Side-chain replacements in a minibinder against a TIM barrel protein

The target is a TIM barrel protein from Aerococcus urinaeequi: MIGSCSVTFRDDSVDYIIDLAKEAGIQAIEWSSDNHLPKNDIAQAENVAQLMQEAGLTTSSYGTYYKLGSFDDFEPFIQIAQIVDASIIRVWAGEEGSADVDGEYREDIIEDANRIGKMASEANLSIALEYHMDTLTDTPASAQQLTQEITAPNAYL

The starting minibinder is: MRVYEVGGYRFEVAEFPAEVAPPVPEADLERLARILRLLPKRRGRLFVIFPDGQIVYFDYEER

Backbone model:
Amino acid sequence: MIGSCSVTFRDDSVDYIIDLAKEAGIQAIEWSSDNHLPKNDIAQAENVAQLMQEAGLTTSSYGTYYKLGSFDDFEPFIQIAQIVDASIIRVWAGEEGSADVDGEYREDIIEDANRIGKMASEANLSIALEYHMDTLTDTPASAQQLTQEITAPNAYL
Amino acid sequence: MRVYEVGGYRFEVAEFPAEVAPPVPEADLERLARILRLLPKRRGRLFVIFPDGQIVYFDYEER
């Protein structure tokens, strides 16, 4: 299955992106929280869900910039993911590289991952940790260690 | 870092973990390039979901 990330089209409307994906033969879309699917915008999420269903396209994931360790309110992201029928919410493993943090910082990341993992599990959702520079998933070794330390079974790489 | 150059595009596997990502057949990359010619963006991000459920992300750029 071939998909596109909506960040490719950050200045384009949802309608245009969906029509373009259907015409080009793209089958799935990851929708971004910063561009097209803001948290707390229920009306936009409902509009996207209807358009995706009518086009026969799949919402593969909800791509967010939620940063583990922030302990921010995660429920708004869960609500949007449920509306668009995304089973995966993608998050960032902090905002500092694995070589630049101490054990207390790492423990905060793990604690927040277990917290939002439990919340997501209750809604039948998974948490995916995005592999990225300036996060704890910046190397294969650190990413692997982090997944072993997180106890929520639905939070993975 | 795994890079493919097919159909006038450069596809770079986004790091997760690129070394263990399944190899993408050239025919599938050629299909991606044909799709990309229909899109107005010369660079962006695509992904492939494999039969086993594994997702591989690419950053693409027109050469």

Every structure and binding outcome described here is a computational prediction, not a measurement.

Trial 1. When E15D/L46V is introduced into the starting design, predicted binding improves greatly. Binder E15 rests against target Y131, whereas the shorter D15 forms a salt bridge with target R90 and a hydrogen bond to the Y131 backbone, despite lying near target E130. V46 keeps the leucine's contact with target S4. Neither replacement can be credited alone, and both are carried forward.

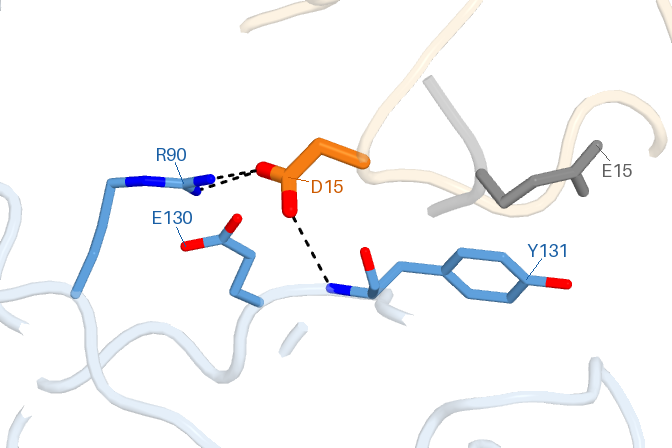
E15D beside target R90, E130 and Y131, with the old binder laid onto the new pose, the old side chain gray, the new one orange and target residues blue. Here and below, any dashes link polar atoms that lie close in one sampled model; the text goes by what most predictions agree on, which may be fewer bonds.

Trial 2. The L39Y/F47L variant's predicted engagement with the target falls sharply. Binder Y39 adds contacts with target F9 and L20 and a hydrogen bond to S4. L47 keeps its backbone bond to target G3 but gives up the ring's contacts with S4, C5, A28, I29 and E30. Leucine may fit poorly, or the tyrosine hydroxyl may be costly to bury. The pair is dropped.

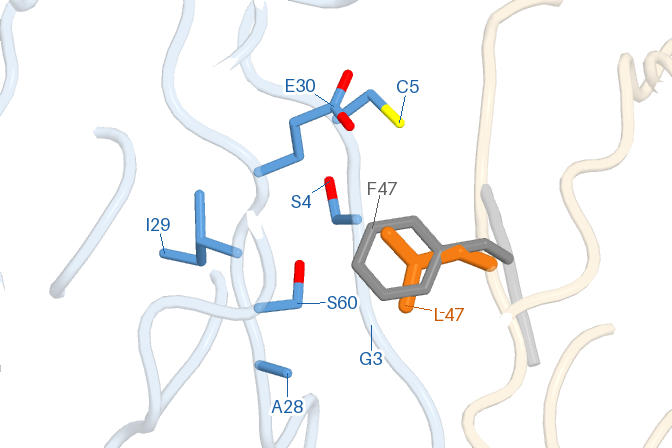
F47L among target G3, S4, C5, A28, I29, E30 and S60.

Trial 3. The D28N/F47Y variant's computed affinity seems lower than that of the best design so far. Binder D28 only grazes target I2, and N28 makes no lasting contact. Y47 keeps most of the ring's packing and adds hydrogen bonds to target S60 and the backbone of I29 and E30. These may not repay the cost of stripping water from the hydroxyl. Neither replacement is kept.

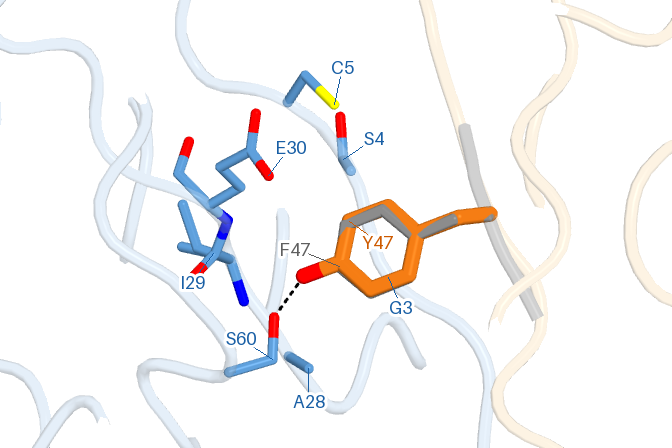
F47Y with nearby target residues, including I29, E30 and S60.

Trial 4. Once R45W/F47Y is introduced, the modelled interaction weakens. Binder W45 preserves the backbone hydrogen bonds, adds packing against target V7 and T8, and removes a positive charge near target R90. Y47 again bonds to target E30 and S60. Tyrosine is common to this decline and the previous one, making it the likelier cause, though it is not tested alone. The pair is set aside.

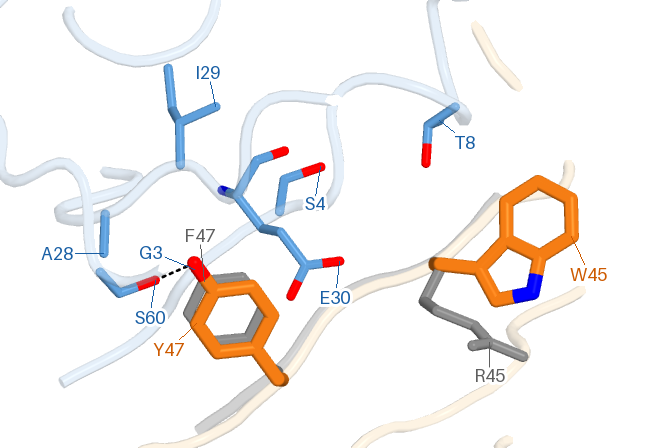
R45W/F47Y with target residues including S4, T8, E30 and S60.

Trial 5. Swapped into the best design so far, I35A/L39F boosts predicted binding. In the binder's helix, A35 still touches target A24 and I26 but no longer I2 or G25. In the following loop, F39 reaches beyond those same A24 and I26 side chains to target S4, F9 and L20. The ring plausibly fills this largely hydrophobic patch better, perhaps with alanine making room. Both replacements are carried forward.

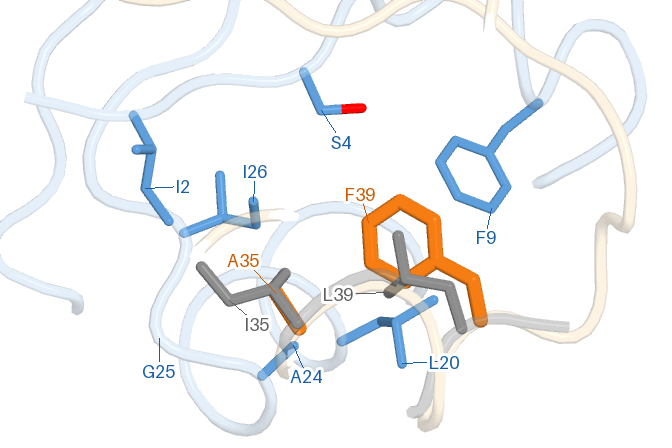
I35A/L39F against target I2, S4, F9, L20, A24, G25 and I26.

Trial 6. When D15Y/F47K is introduced, predicted binding declines steeply. Binder Y15 loses the salt bridge to target R90. K47 pairs with target E30 and E130, but sits near R90 and loses both the ring's packing and the backbone bond to G3. The binder shifts, and its L32 and A35 lose their contacts. A charge seems ill suited to the site that held the ring, and the pair is discarded.

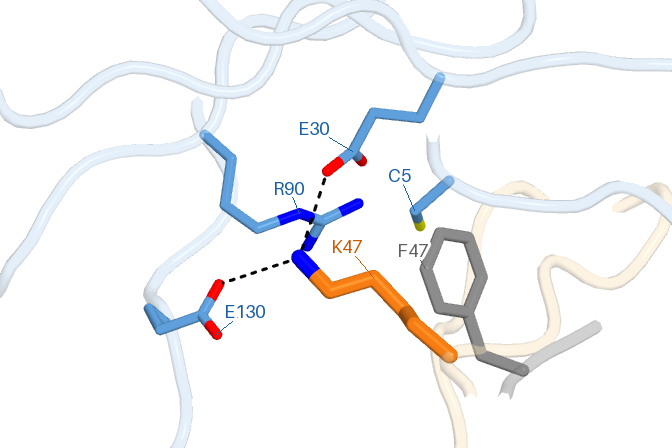
F47K near target C5, E30, R90 and E130, with the old binder laid onto the new pose.

Trial 7. The L38F/I49W variant's engagement with the target is predicted to remain about steady. Binder F38 touches target E23 and A24, as leucine does. W49 keeps the backbone bond to target M1 and spreads onto A28, T58 and S60. The wider contact brings no evident benefit, so neither replacement is kept.

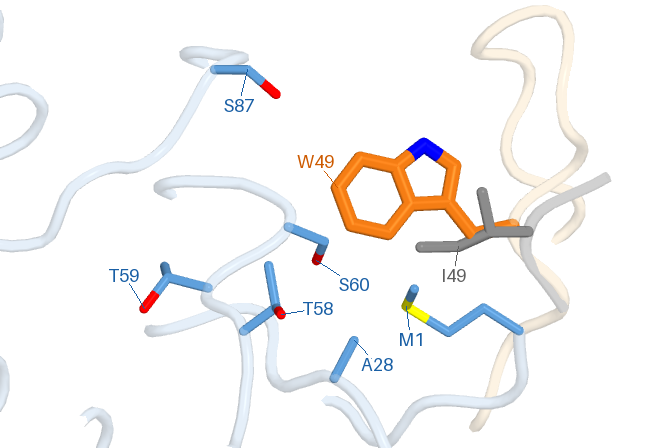
I49W with target residues including M1, A28, T58 and S60.

Trial 8. The D15S/L38Q variant's computed affinity appears about the same as that of the best design so far. Binder S15 gives up the salt bridge to target R90, and Q38 touches target A24 but no longer E23. Serine also removes a negative charge near target E130, which may offset the lost bridge. The binder keeps D15 and L38.

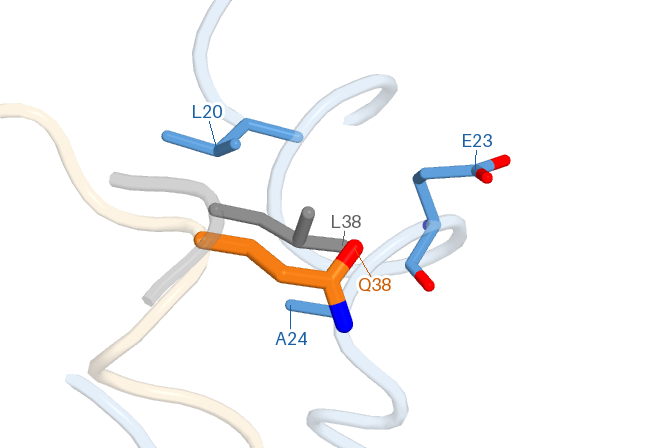
L38Q beside target L20, E23 and A24.

Trial 9. Once L38K/F47I is introduced, the predicted interaction persists essentially unaltered. Binder K38 keeps the contacts with target E23 and A24. I47 retains only its backbone bond and packing with target G3, while binder I55 gains contact with target S60. The contacts do not explain this tolerance, which suggests that lost ring packing alone does not account for trial 2. The pair is not adopted.

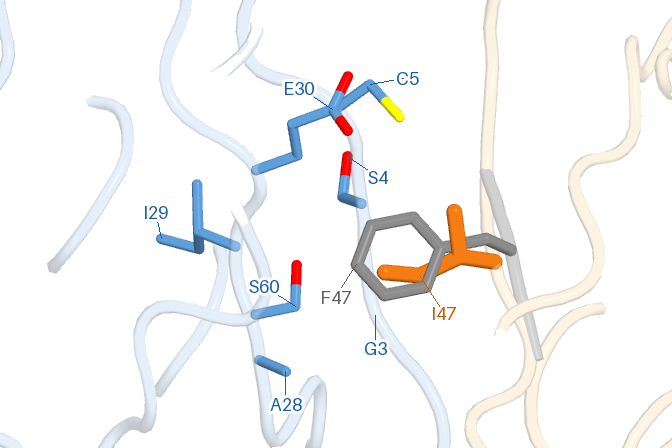
F47I among target G3, S4, C5, A28, I29, E30 and S60.

Trial 10. Swapped into the best design so far, F16V/F58L does not appreciably alter predicted binding. Binder position 16 only brushes target Y131 with either side chain, and position 58 has no stable target contact before or after. Such marginal involvement probably accounts for the result, and the design stays as it is.

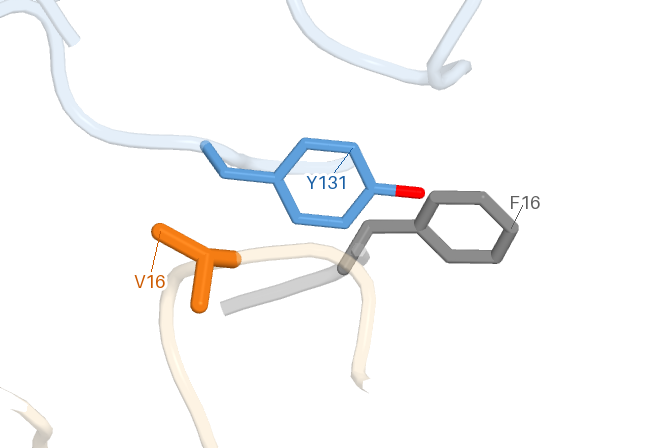
F16V near target Y131, with the old binder laid onto the new pose.

Trial 11. When D15S/R45Q is introduced, predicted binding holds roughly steady. The salt bridges from binder D15 to target R90 and from binder K41 to target D12 disappear. Q45 keeps the backbone hydrogen bonds with target C5 and T8 and adds contact with V7, suggesting that this strand position works mainly through its backbone. Neither replacement is retained.

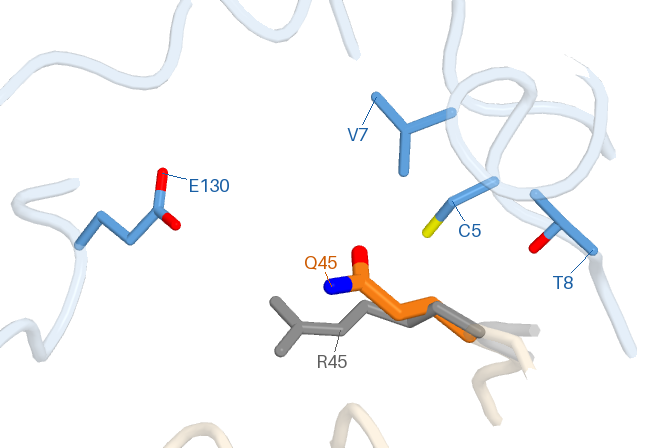
R45Q with target C5, V7, T8 and E130.

Trial 12. The F16P/V20L variant's engagement with the target is predicted to intensify. Binder F16 barely reaches target Y131, whereas P16 lies against target L157. Binder V20 has no lasting contact, whereas leucine there meets target P140 and Q144, and binder E19 also settles against P140. Proline may shape the loop while leucine extends its hydrophobic reach, but their shares cannot be separated. Both are carried forward.

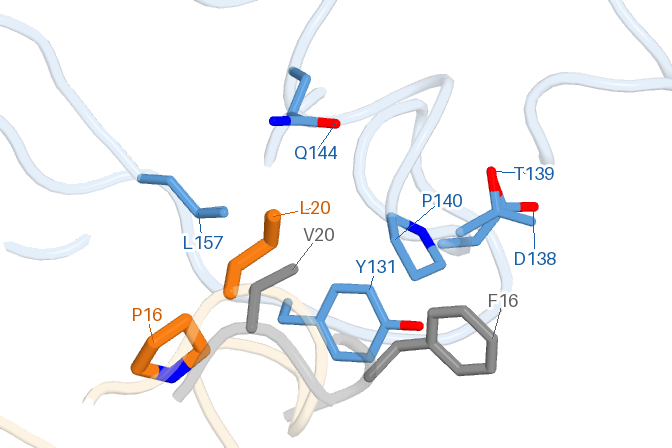
F16P/V20L with target residues including Y131, P140, Q144 and L157.

Trial 13. The L32F/G44H variant's computed affinity seems far lower than that of the best design so far. Binder F32 extends from target I2 to G3, S4 and I26, and H44 presses on target T8 and F9, where glycine only skims T8. Meanwhile binder R31 loses its contact with target I2 and its hydrogen bond to Q27. Added bulk at either position may crowd the paired strands. The pair is dropped.

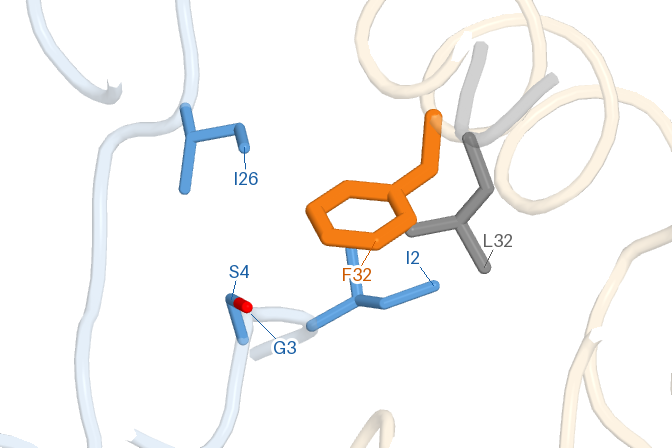
L32F against target I2, G3, S4 and I26.

Trial 14. Once D15Y/I49M is introduced, the modelled interaction weakens. Binder Y15 lies against target R90, E130 and Y131 and hydrogen-bonds to E130, but loses the R90 salt bridge and the bond to the Y131 backbone. M49 keeps its backbone bond to target M1 while its packing moves to S60. Since serine is tolerated at 15, tyrosine's bulk or the change at 49 is a likelier cause than the lost charge. Neither is kept.

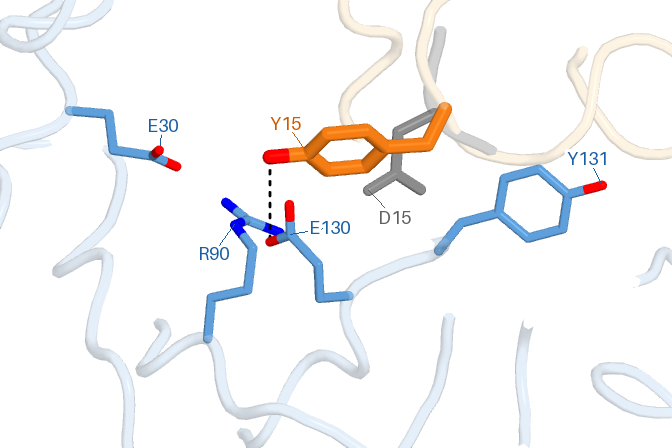
D15Y with target E30, R90, E130 and Y131.

Trial 15. Swapped into the best design so far, Y57W/Y60H impairs predicted binding. Binder W57 still hydrogen-bonds to target E30 and touches R90, but lacks tyrosine's hydrogen bond to R90 and its packing against C5 and E30. Position 60 only grazes target T8 either way, so position 57 is the more probable cause. Both tyrosines stay.

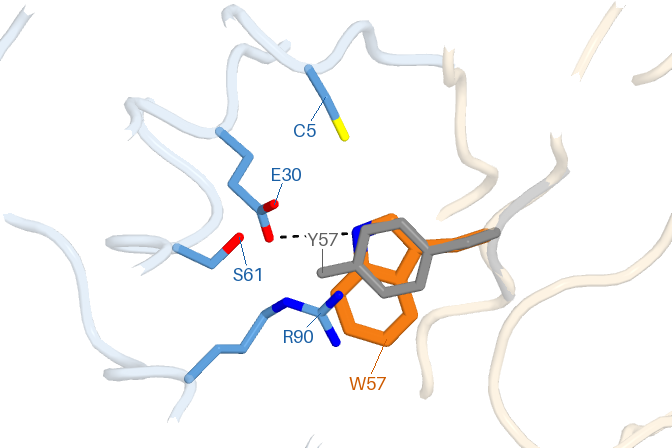
Y57W with target C5, E30, S61 and R90.

Trial 16. When P17F/L38N is introduced, predicted binding declines sharply. Binder F17 touches target Y131 and P140 as proline does, yet binder D15 loses its bonds to target R90 and Y131, and binder E19 leaves P140. N38 loses contact with target E23, a loss tolerated with glutamine in trial 8. Proline may therefore be holding the loop in shape, although asparagine could also unsettle the helix. The pair is discarded.

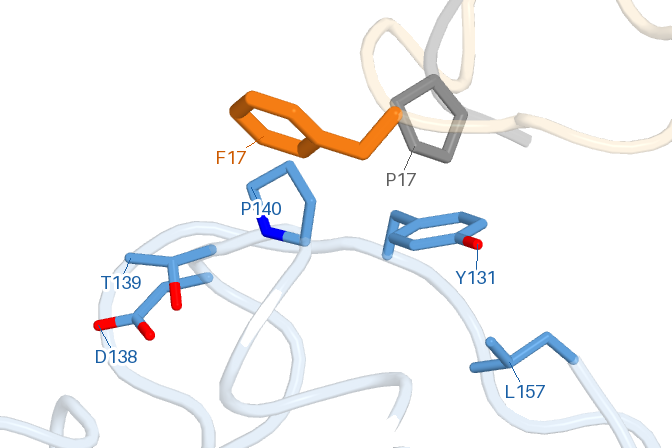
P17F with target Y131, D138, T139, P140 and L157.

Trial 17. The D15S/L38R variant's modelled engagement with the target likely remains steady. Binder S15 trades aspartate's polar bonds for glancing contacts with target R90, L129 and Y131, and R38 touches target A24 without pairing with E23. Binder K41 loses its salt bridge to target D12, while binder Y57 gains a possibly compensating hydrogen bond to target S61. Neither replacement is adopted.

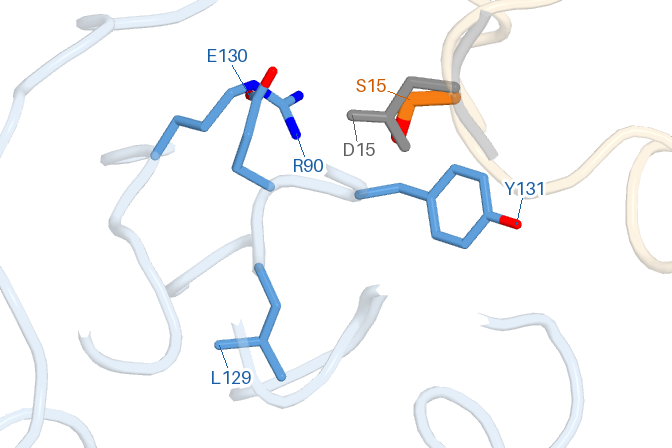
D15S near target R90, L129, E130 and Y131.

Trial 18. The D15S/L38Q variant's computed affinity, now in a binder carrying P16 and L20, seems about the same as that of the best design so far. S15 again forgoes the salt bridge to target R90, and Q38 keeps only target A24. Binder Y57 exchanges its hydrogen bond to target R90 for one to S61. The agreement with trial 8 suggests that both positions have some latitude. The pair is not kept.

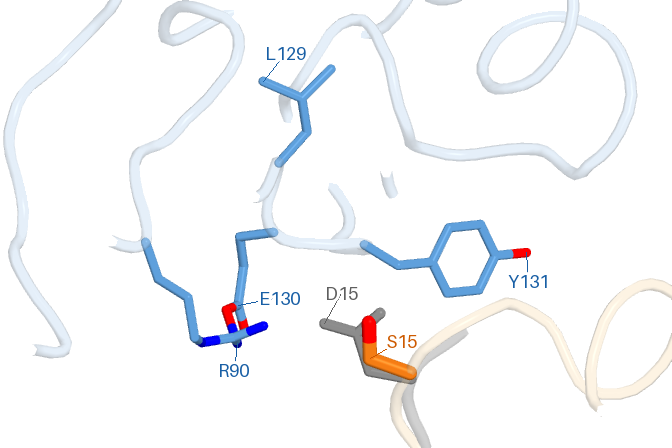
D15S with target R90, L129, E130 and Y131.

The best design overall comes from trial 12. It carries E15D/F16P/V20L/I35A/L39F/L46V and is predicted to bind far better than the start, with a confidently modelled interface. Its sequence is: MRVYEVGGYRFEVADPPAELAPPVPEADLERLARALRLFPKRRGRVFVIFPDGQIVYFDYEER

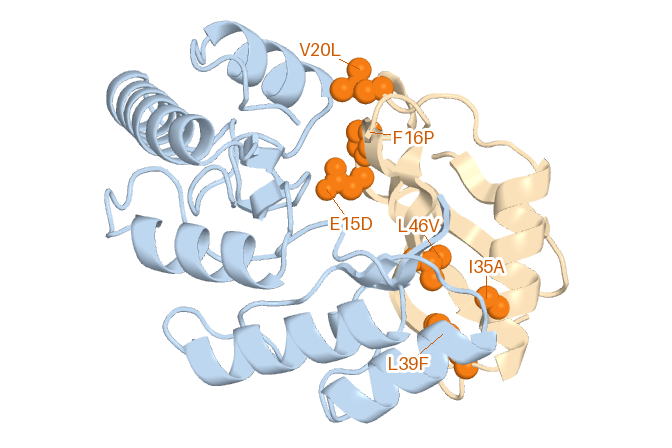
The whole final complex, with the target pale blue, the binder pale orange and the side chains that differ from the start as orange spheres.

The predictions favor a binder strand whose positions 45, 47 and 49 pair through the backbone with target C5, G3 and M1. Position 47 suits phenylalanine, with isoleucine tolerated alongside L38K, and position 57 suits a tyrosine that bonds to target E30 and R90. Beside the strand, phenylalanine at 39 with a small residue at 35 covers the hydrophobic patch of target F9, L20, A24 and I26. Prolines at 16 and 17 with leucine at 20 suit the surface around target Y131, P140, Q144 and L157. Position 15 does best with a short aspartate or serine, in designs with valine at 46, while position 38 accepts varied side chains.

The predictions disfavor variants with tyrosine, lysine or leucine at binder position 47, tyrosine at 15 or 39, added bulk at 32 and 44, tryptophan at 57, or P17F with L38N. Each of these cautions rests on paired replacements, but together they suggest that fit matters more to this target than extra contact.